Minibinder design against CTP synthase

Target, CTP synthase: MEDIMHIQSAFLRNVISQVILKALRKKGYQSADVELNDIFVKYSENEKKVRVHLDIDALVSRGDLMAILKQAGVL

Starting minibinder: DSRFRIRFIGVSFEFPLDDELKKELEALKKKVKKNDDGEEENEELRNLLEKLLDDLADEIIKAIIKILAELEE

Backbone model:
């Protein structure tokens, strides 16, 4: 049987957003912003798998976008 | 506003489920349920989420970078 955890709380979505934003800031994206629109976790012991689904809006300045591409080696 | 809005819709990550991860997910599920019943600032819940999401955050960043790199090409 698949268990589904749908995280709808504004508090929890804010915590998750801060974790994601903190990771972006560590990589140098200082003016990025993240809005977590939806998240849920599906897991099944029979399949031995966890699946995470995310809907995220990211606001990225042109400077931060260039920094992301530079760190990825595209530039 | 000079910022770009990038929408990631339906991004999925898949991880193997072991016994330790299952215990953490069940604990999180209970705390999420309590939070939905009323606002509760719980340091334990925040720490649990941060632990669970730490590895997931790296995967999310990789997916974001990959998508942005594809857009640049």
């Amino acid at each position: 049987m698949e268990d589904i955890m749908h995280i709808q709380s504004a508090f929890l979505r804010n915590v998750i957003s801060q974790v994601i934003l903190k990771a972006l800031r560590k990589k140098g994206y200082q003016s990025a912003d993240v809005e977590l629109n939806d998240i849920f976790v599906k897991y099944s012991e029979n399949e031995k798998k966890v699946r995470v689904h995310l809907d995220i809006d990211a606001l990225v300045s042109r400077g931060d976008l260039m920094a992301i591409l530079k760190q990825a080696g595209v530039l | 506003d000079s910022r770009f809005r990038i929408r990631f819709i339906g991004v999925s990550f898949e991880f193997p489920l072991d016994d330790e991860l299952k215990k953490e997910l069940e604990a999180l599920k209970k705390k999420v349920k309590k939070n939905d019943d009323g606002e509760e600032e719980n340091e334990e819940l925040r720490n649990l989420l941060e632990k669970l999401l730490d590895d997931l955050a790296d995967e999310i960043i990789k997916a974001i970078i990959k998508i942005l790199a594809e857009l640049e090409e």

All structures and effects on binding described here are computer predictions, not measurements.

The first design, G10Q/F15I, is predicted to bind better than the starting sequence and becomes the reference, the best design so far and the base for further changes. In the binder's second strand, Gln10 trades glycine's backbone hydrogen bonds for a side-chain bond to target Asp55. Ile15 keeps its backbone pairing with target Val50 and adds side-chain packing there. β-branched residues suit strands, which may also help.

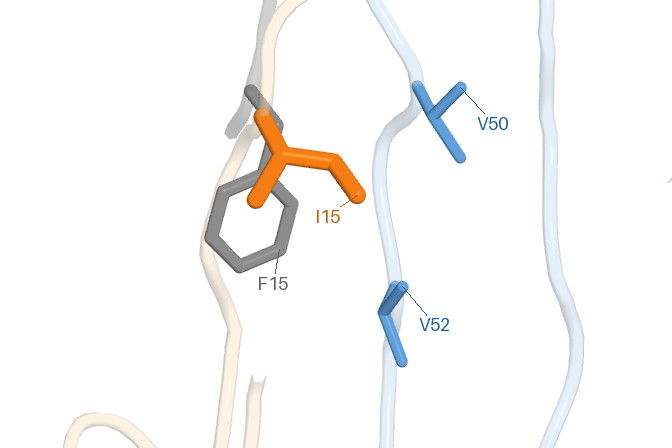
F15I beside target Val50 and Val52, with the old side chain gray, the new one orange and target residues blue. Only one of the repeated predictions is pictured each time, with dashes for its possible hydrogen bonds; the description keeps to bonds found in a majority of the models.

With S2N/I6F/I9L, the modelled interface improves, and this becomes the reference. In the first strand, Phe6 retains the backbone bond to target Ala58 and reaches Val60 and Leu65, plausibly covering more nonpolar surface. Binder Leu9 contacts target Ile56 as isoleucine did, while Asn2 only grazes target Arg62.

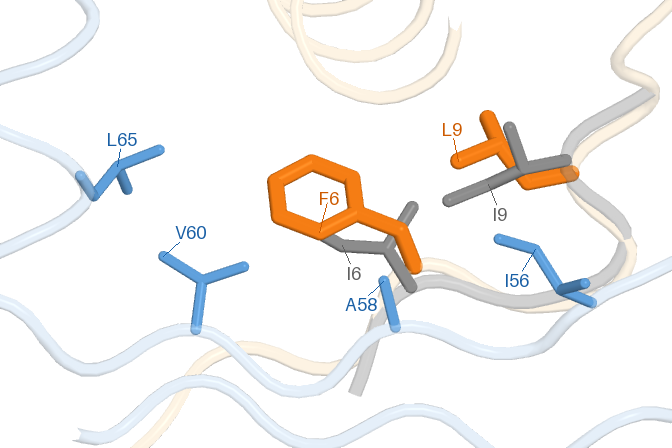
I6F/I9L with target Ile56, Ala58, Val60 and Leu65.

R3V/F8H leaves predicted affinity about the same, so the reference stays. Both changes are in binder loops. Val3 keeps target Leu59 but loses Val60 and Ser61, while His8 gains a hydrogen bond to target Asp55. The effects may cancel.

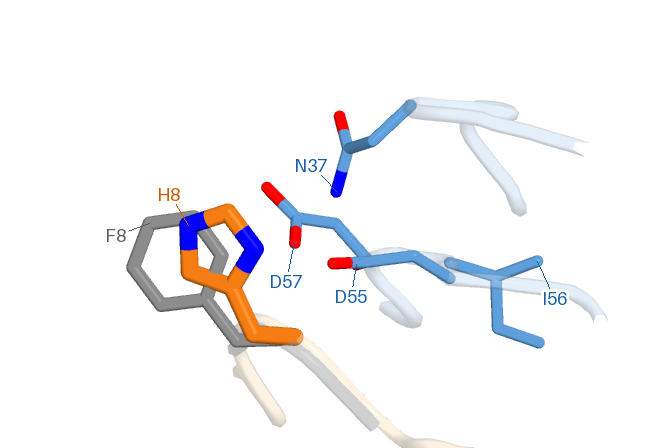
F8H near target Asp55, Ile56 and Asp57.

A57L/E73Q comes out ahead in the prediction and is carried forward. In the second helix, Ala57 touched target Ala23 and Lys27; leucine lies against Val19, Ile20 and Ala23, a hydrophobic helix face that probably suits the larger side chain. The binder's terminal Gln73 picks up target Val74.

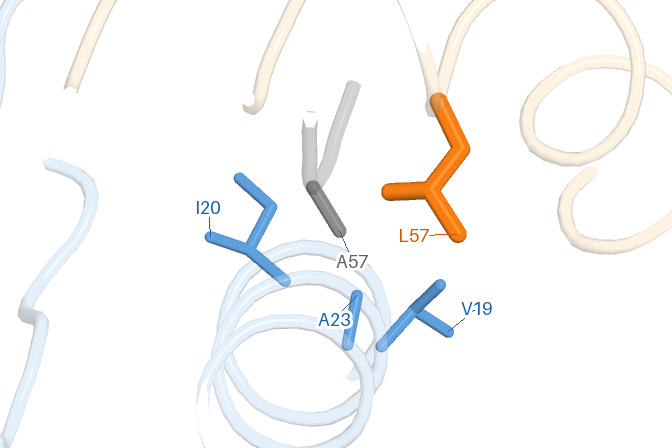
A57L against target Val19, Ile20 and Ala23, with the old binder overlaid on the new pose.

For R5V/S12D/K29A, the predicted effect is strongly negative, and the design is dropped. Ala29, in the first helix, loses lysine's salt bridge to target Asp3 and its contact with Met5, a likely cost. Binder Val5 still touches target Leu59, and Asp12 keeps serine's hydrogen bond to target His53.

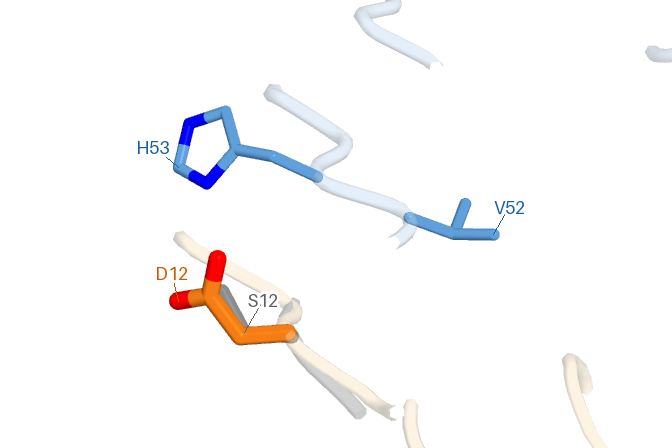
S12D beside target Val52 and His53.

L9W/E14Y/E72M is predicted to bind far worse than the reference. Binder Trp9 loses both backbone pairing and packing with target Ile56, suggesting that it is too bulky here. Tyr14 hydrogen-bonds to target Arg51 but gives up glutamate's salt bridges to Lys49 and Arg51. Binder Met72 keeps target Leu69 and loses Leu65.

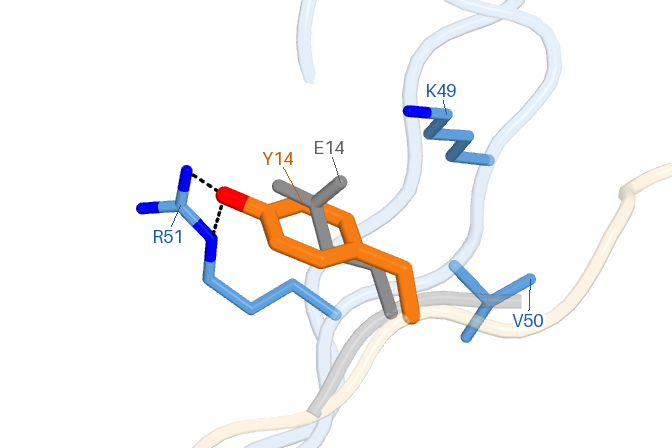
E14Y with target Lys49, Val50 and Arg51.

Predicted affinity decreases sharply with L17W/I64L. In the reference, loop residue Leu17 nestles among target Tyr43, Lys48, Lys49 and Val50, and binder Ile64 touches target Ile56. The variant cannot be placed reliably on the target, so contacts do not explain the result.

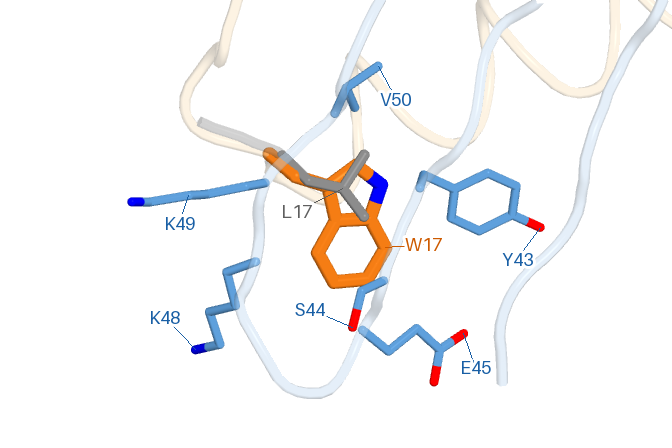
L17W near target Tyr43, Lys48, Lys49 and Val50.

V11F/I15F/L17Y falls far behind in the prediction. Binder Phe15 loses isoleucine's packing against target Val50, though Phe11 keeps valine's partners and Tyr17 adds target Glu45. Backbone pairing survives at all three positions; the rings may crowd the strand and loop, but the contacts give no clear cause.

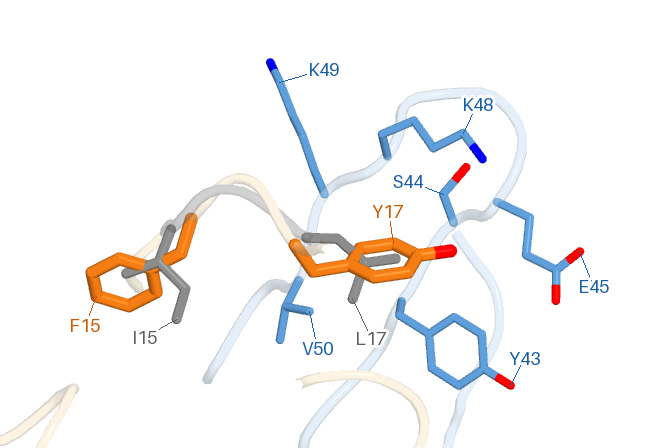
I15F/L17Y with target Tyr43, Glu45, Lys48 and Val50.

I64L/I65L increases predicted affinity and becomes the reference. In the second helix, Leu65 keeps target Ile68 and adds Tyr29, while Leu64 only brushes target Ile56, which isoleucine rested against. Leucine's shape may fit better at 65, and it generally favors helices. Since I64L is tolerated here, L17W is the likelier cause of the earlier drop.

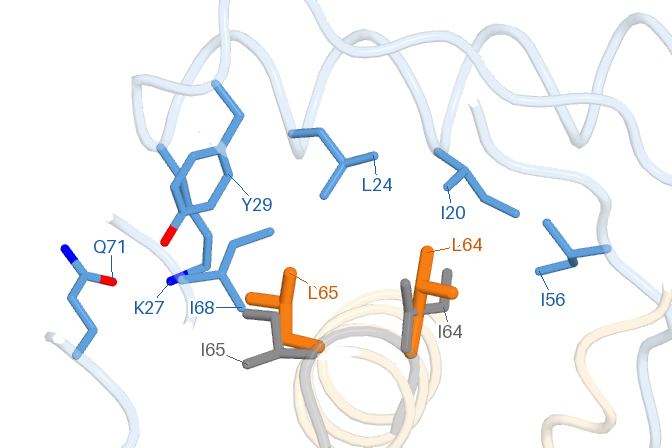
I64L/I65L among target Ile20, Leu24, Tyr29, Ile56 and Ile68.

With L25V/L57V, the modelled interface deteriorates greatly. Binder Val25 no longer reaches target Val50, and Val57 loses target Val19 and Ile20, keeping only Ala23. Valine is probably too short at these helical sites.

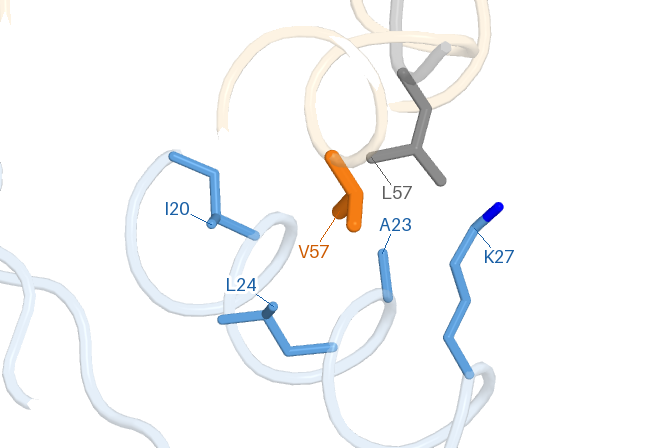
L57V near target Ile20 and Ala23, with the old binder overlaid on the new pose.

F4L/K22E/L25F has a strongly negative predicted effect. No trustworthy pose emerges, leaving only the old contacts as clues: binder Phe4 lay against target Arg62 and Leu65, Lys22 formed a salt bridge with target Glu45, and Leu25 met target Tyr43 and Val50. Any of the three changes could be responsible.

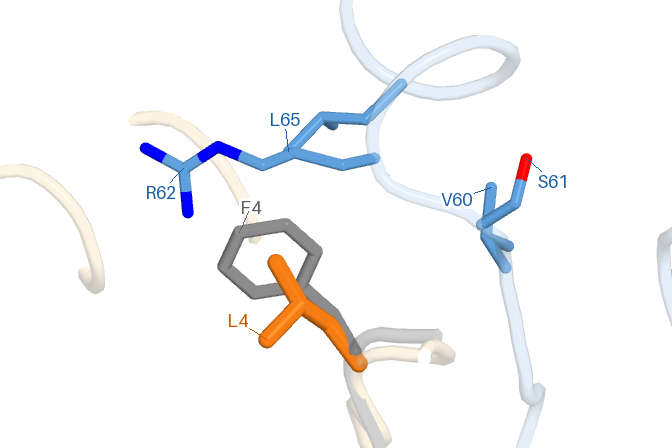
F4L near target Val60, Arg62 and Leu65.

D36Q/L49F is predicted to bind much worse. In the second helix, Leu49 covered target Leu12, Val15 and Ile16; phenylalanine meets Ile7 and Ile16 instead, perhaps fitting the target helix poorly. Binder Gln36 makes no lasting contact, where aspartate made only faint ones.

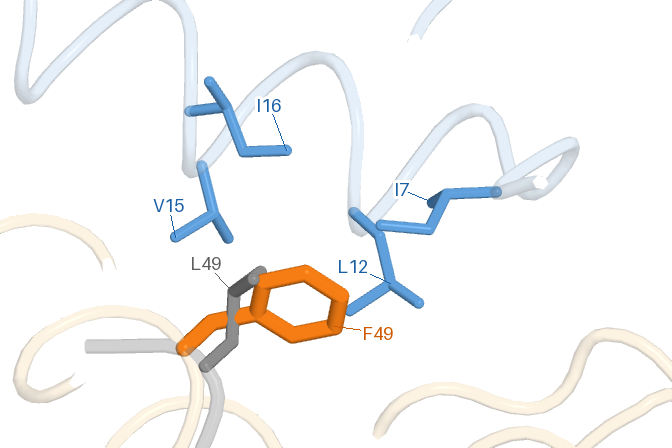
L49F among target Ile7, Leu12, Val15 and Ile16.

F8A/L49F/L56F comes out far behind the reference in the prediction. Binder Phe49 shifts as before, and Ala8 loses the backbone pairing with target Ile56. Binder Phe56 extends beyond target Val52 to Val41 and Val50, but the added contact does not rescue the design.

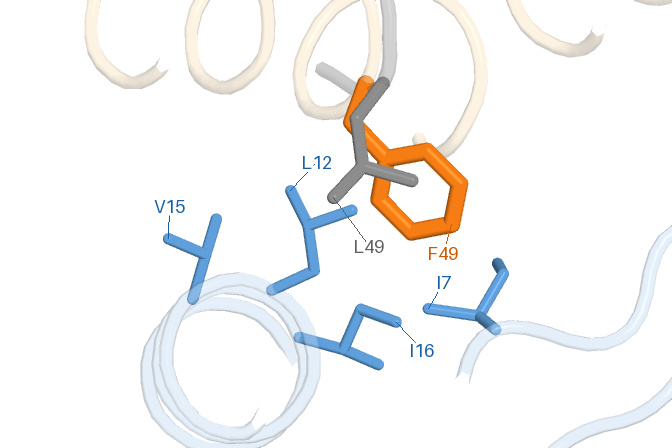
L49F in this design, beside target Ile7, Leu12, Val15 and Ile16.

R3M/L56Q decreases predicted affinity steeply. Polar Gln56 abandons leucine's contact with target Val52, which may leave a hydrophobic patch poorly covered. Binder Met3 preserves arginine's packing but loses its hydrogen bond to the backbone of target Ser31.

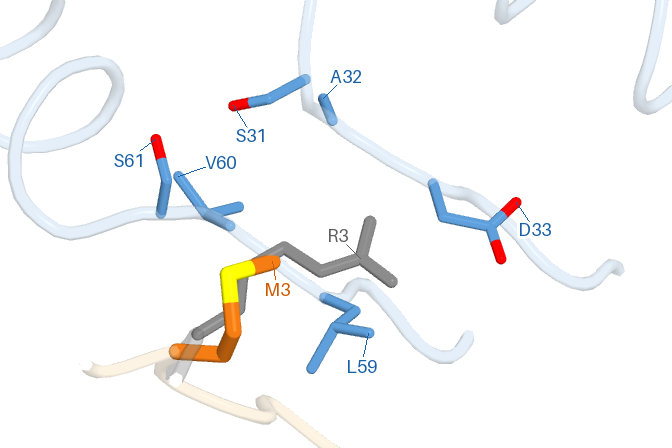
R3M with target Ser31, Leu59, Val60 and Ser61.

The predicted effect of D36Q/E41T/E72A is positive, making it the reference. Gln36, in the first helix, now hydrogen-bonds to the backbone of target His6, Gln8 and Ser9, whereas aspartate hardly reached this segment. Binder Thr41 and Ala72 keep their predecessors' partners. The new bonds plausibly help, but their absence in D36Q/L49F suggests that they depend on the surrounding sequence.

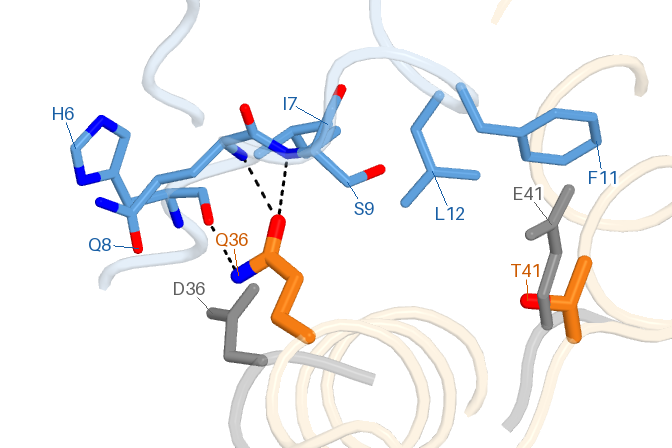
D36Q/E41T beside target His6, Gln8, Ser9 and Phe11.

The modelled interface deteriorates with F8N/K22E/L49F. Binder Asn8 gains a hydrogen bond to target Asp55, but Glu22 replaces the salt bridge to target Glu45 with a presumably repulsive pair of negative charges. Binder Phe49 again loses target Val15.

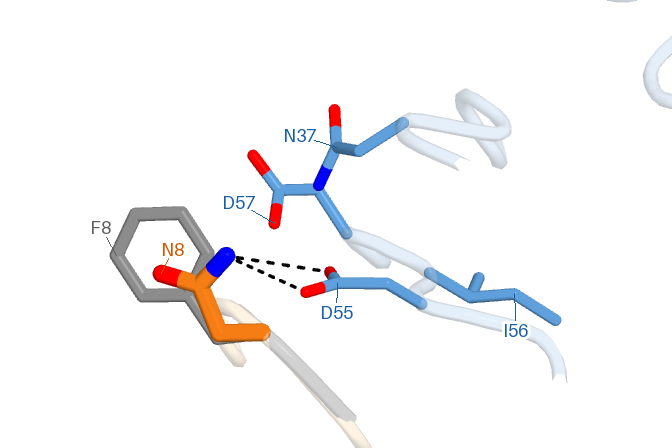
F8N near target Asp55, Ile56 and Asp57.

S12D/Q36N/I61V is predicted to bind better and is kept. Binder Asp12 adds packing to the hydrogen bond with target His53, so it probably did not drive the drop with R5V/S12D/K29A. The shorter Asn36 exchanges the bond to target Ser9 for one to the Gln8 side chain. Val61 retains target Lys27 but loses Ile20, Ala23 and Leu24, so the contacts explain the gain only partly.

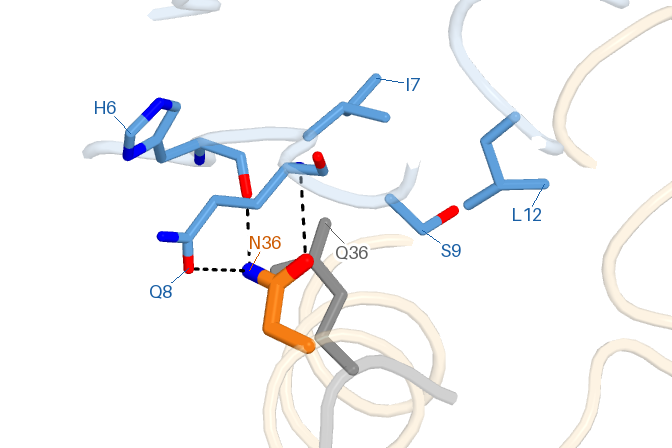
Q36N with target His6, Gln8 and Ser9.

With L52M/L68F, predicted affinity decreases greatly, and the reference stands. Binder Met52 loses a faint contact with target Met5. Phe68 adds target Ala58 and Ile68 to leucine's Val60, yet binder Leu9 stops packing against target Ile56, and Asn35 and Asn36 lose hydrogen bonds. The ring may nudge the binder out of place.

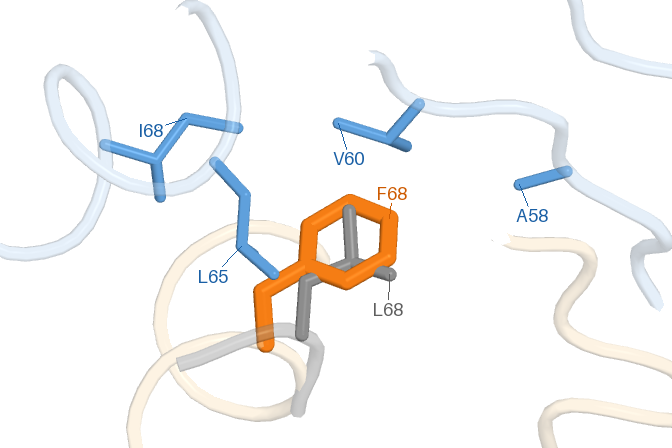
L68F among target Ala58, Val60, Leu65 and Ile68.

The best design overall is the reference reached with S12D/Q36N/I61V, which is predicted to bind far better than the start.

Its sequence: DNRFRFRFLQVDFEIPLDDELKKELEALKKKVKKNNDGEETNEELRNLLEKLLDDLLDEIVKALLKILAELAQ

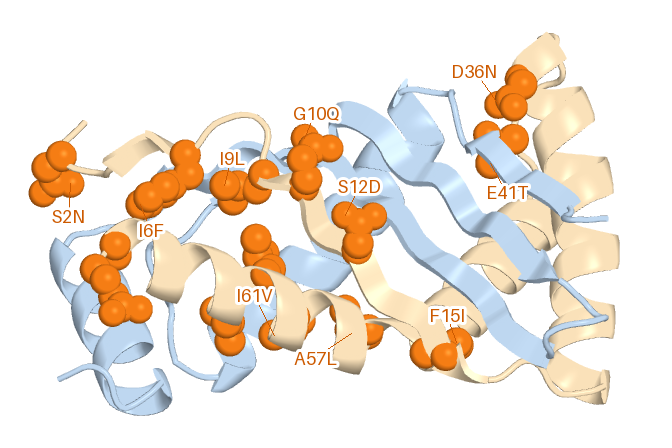
The final complex, with the target pale blue, the binder pale orange and side chains that differ from the start as orange spheres.

The predictions favor a binder whose strands pair with the target backbone from Lys48 to Val60, supported by binder Phe4, Phe6, Leu9, Val11 and Ile15. They also favor leucine at binder positions 17, 25 and 56 against the target's strands, and at 49, 57 and 65 against its helices. On the polar side, the preferred designs have Gln10 and Asp12 at target His53, an amide at 36 near target His6 and Gln8, and salt bridges from binder Glu14, Lys22 and Lys29 to target Lys49, Glu45 and Asp3, respectively.

The predictions disfavor designs with aromatic rings at binder positions 9, 17, 49 or 68, valine at 25 and 57, glutamine at 56, or broken salt bridges at 14, 22 or 29. Because every change comes with others, these are inferred patterns rather than isolated effects. Matching shape and charge appears to matter more than simply touching more of the target.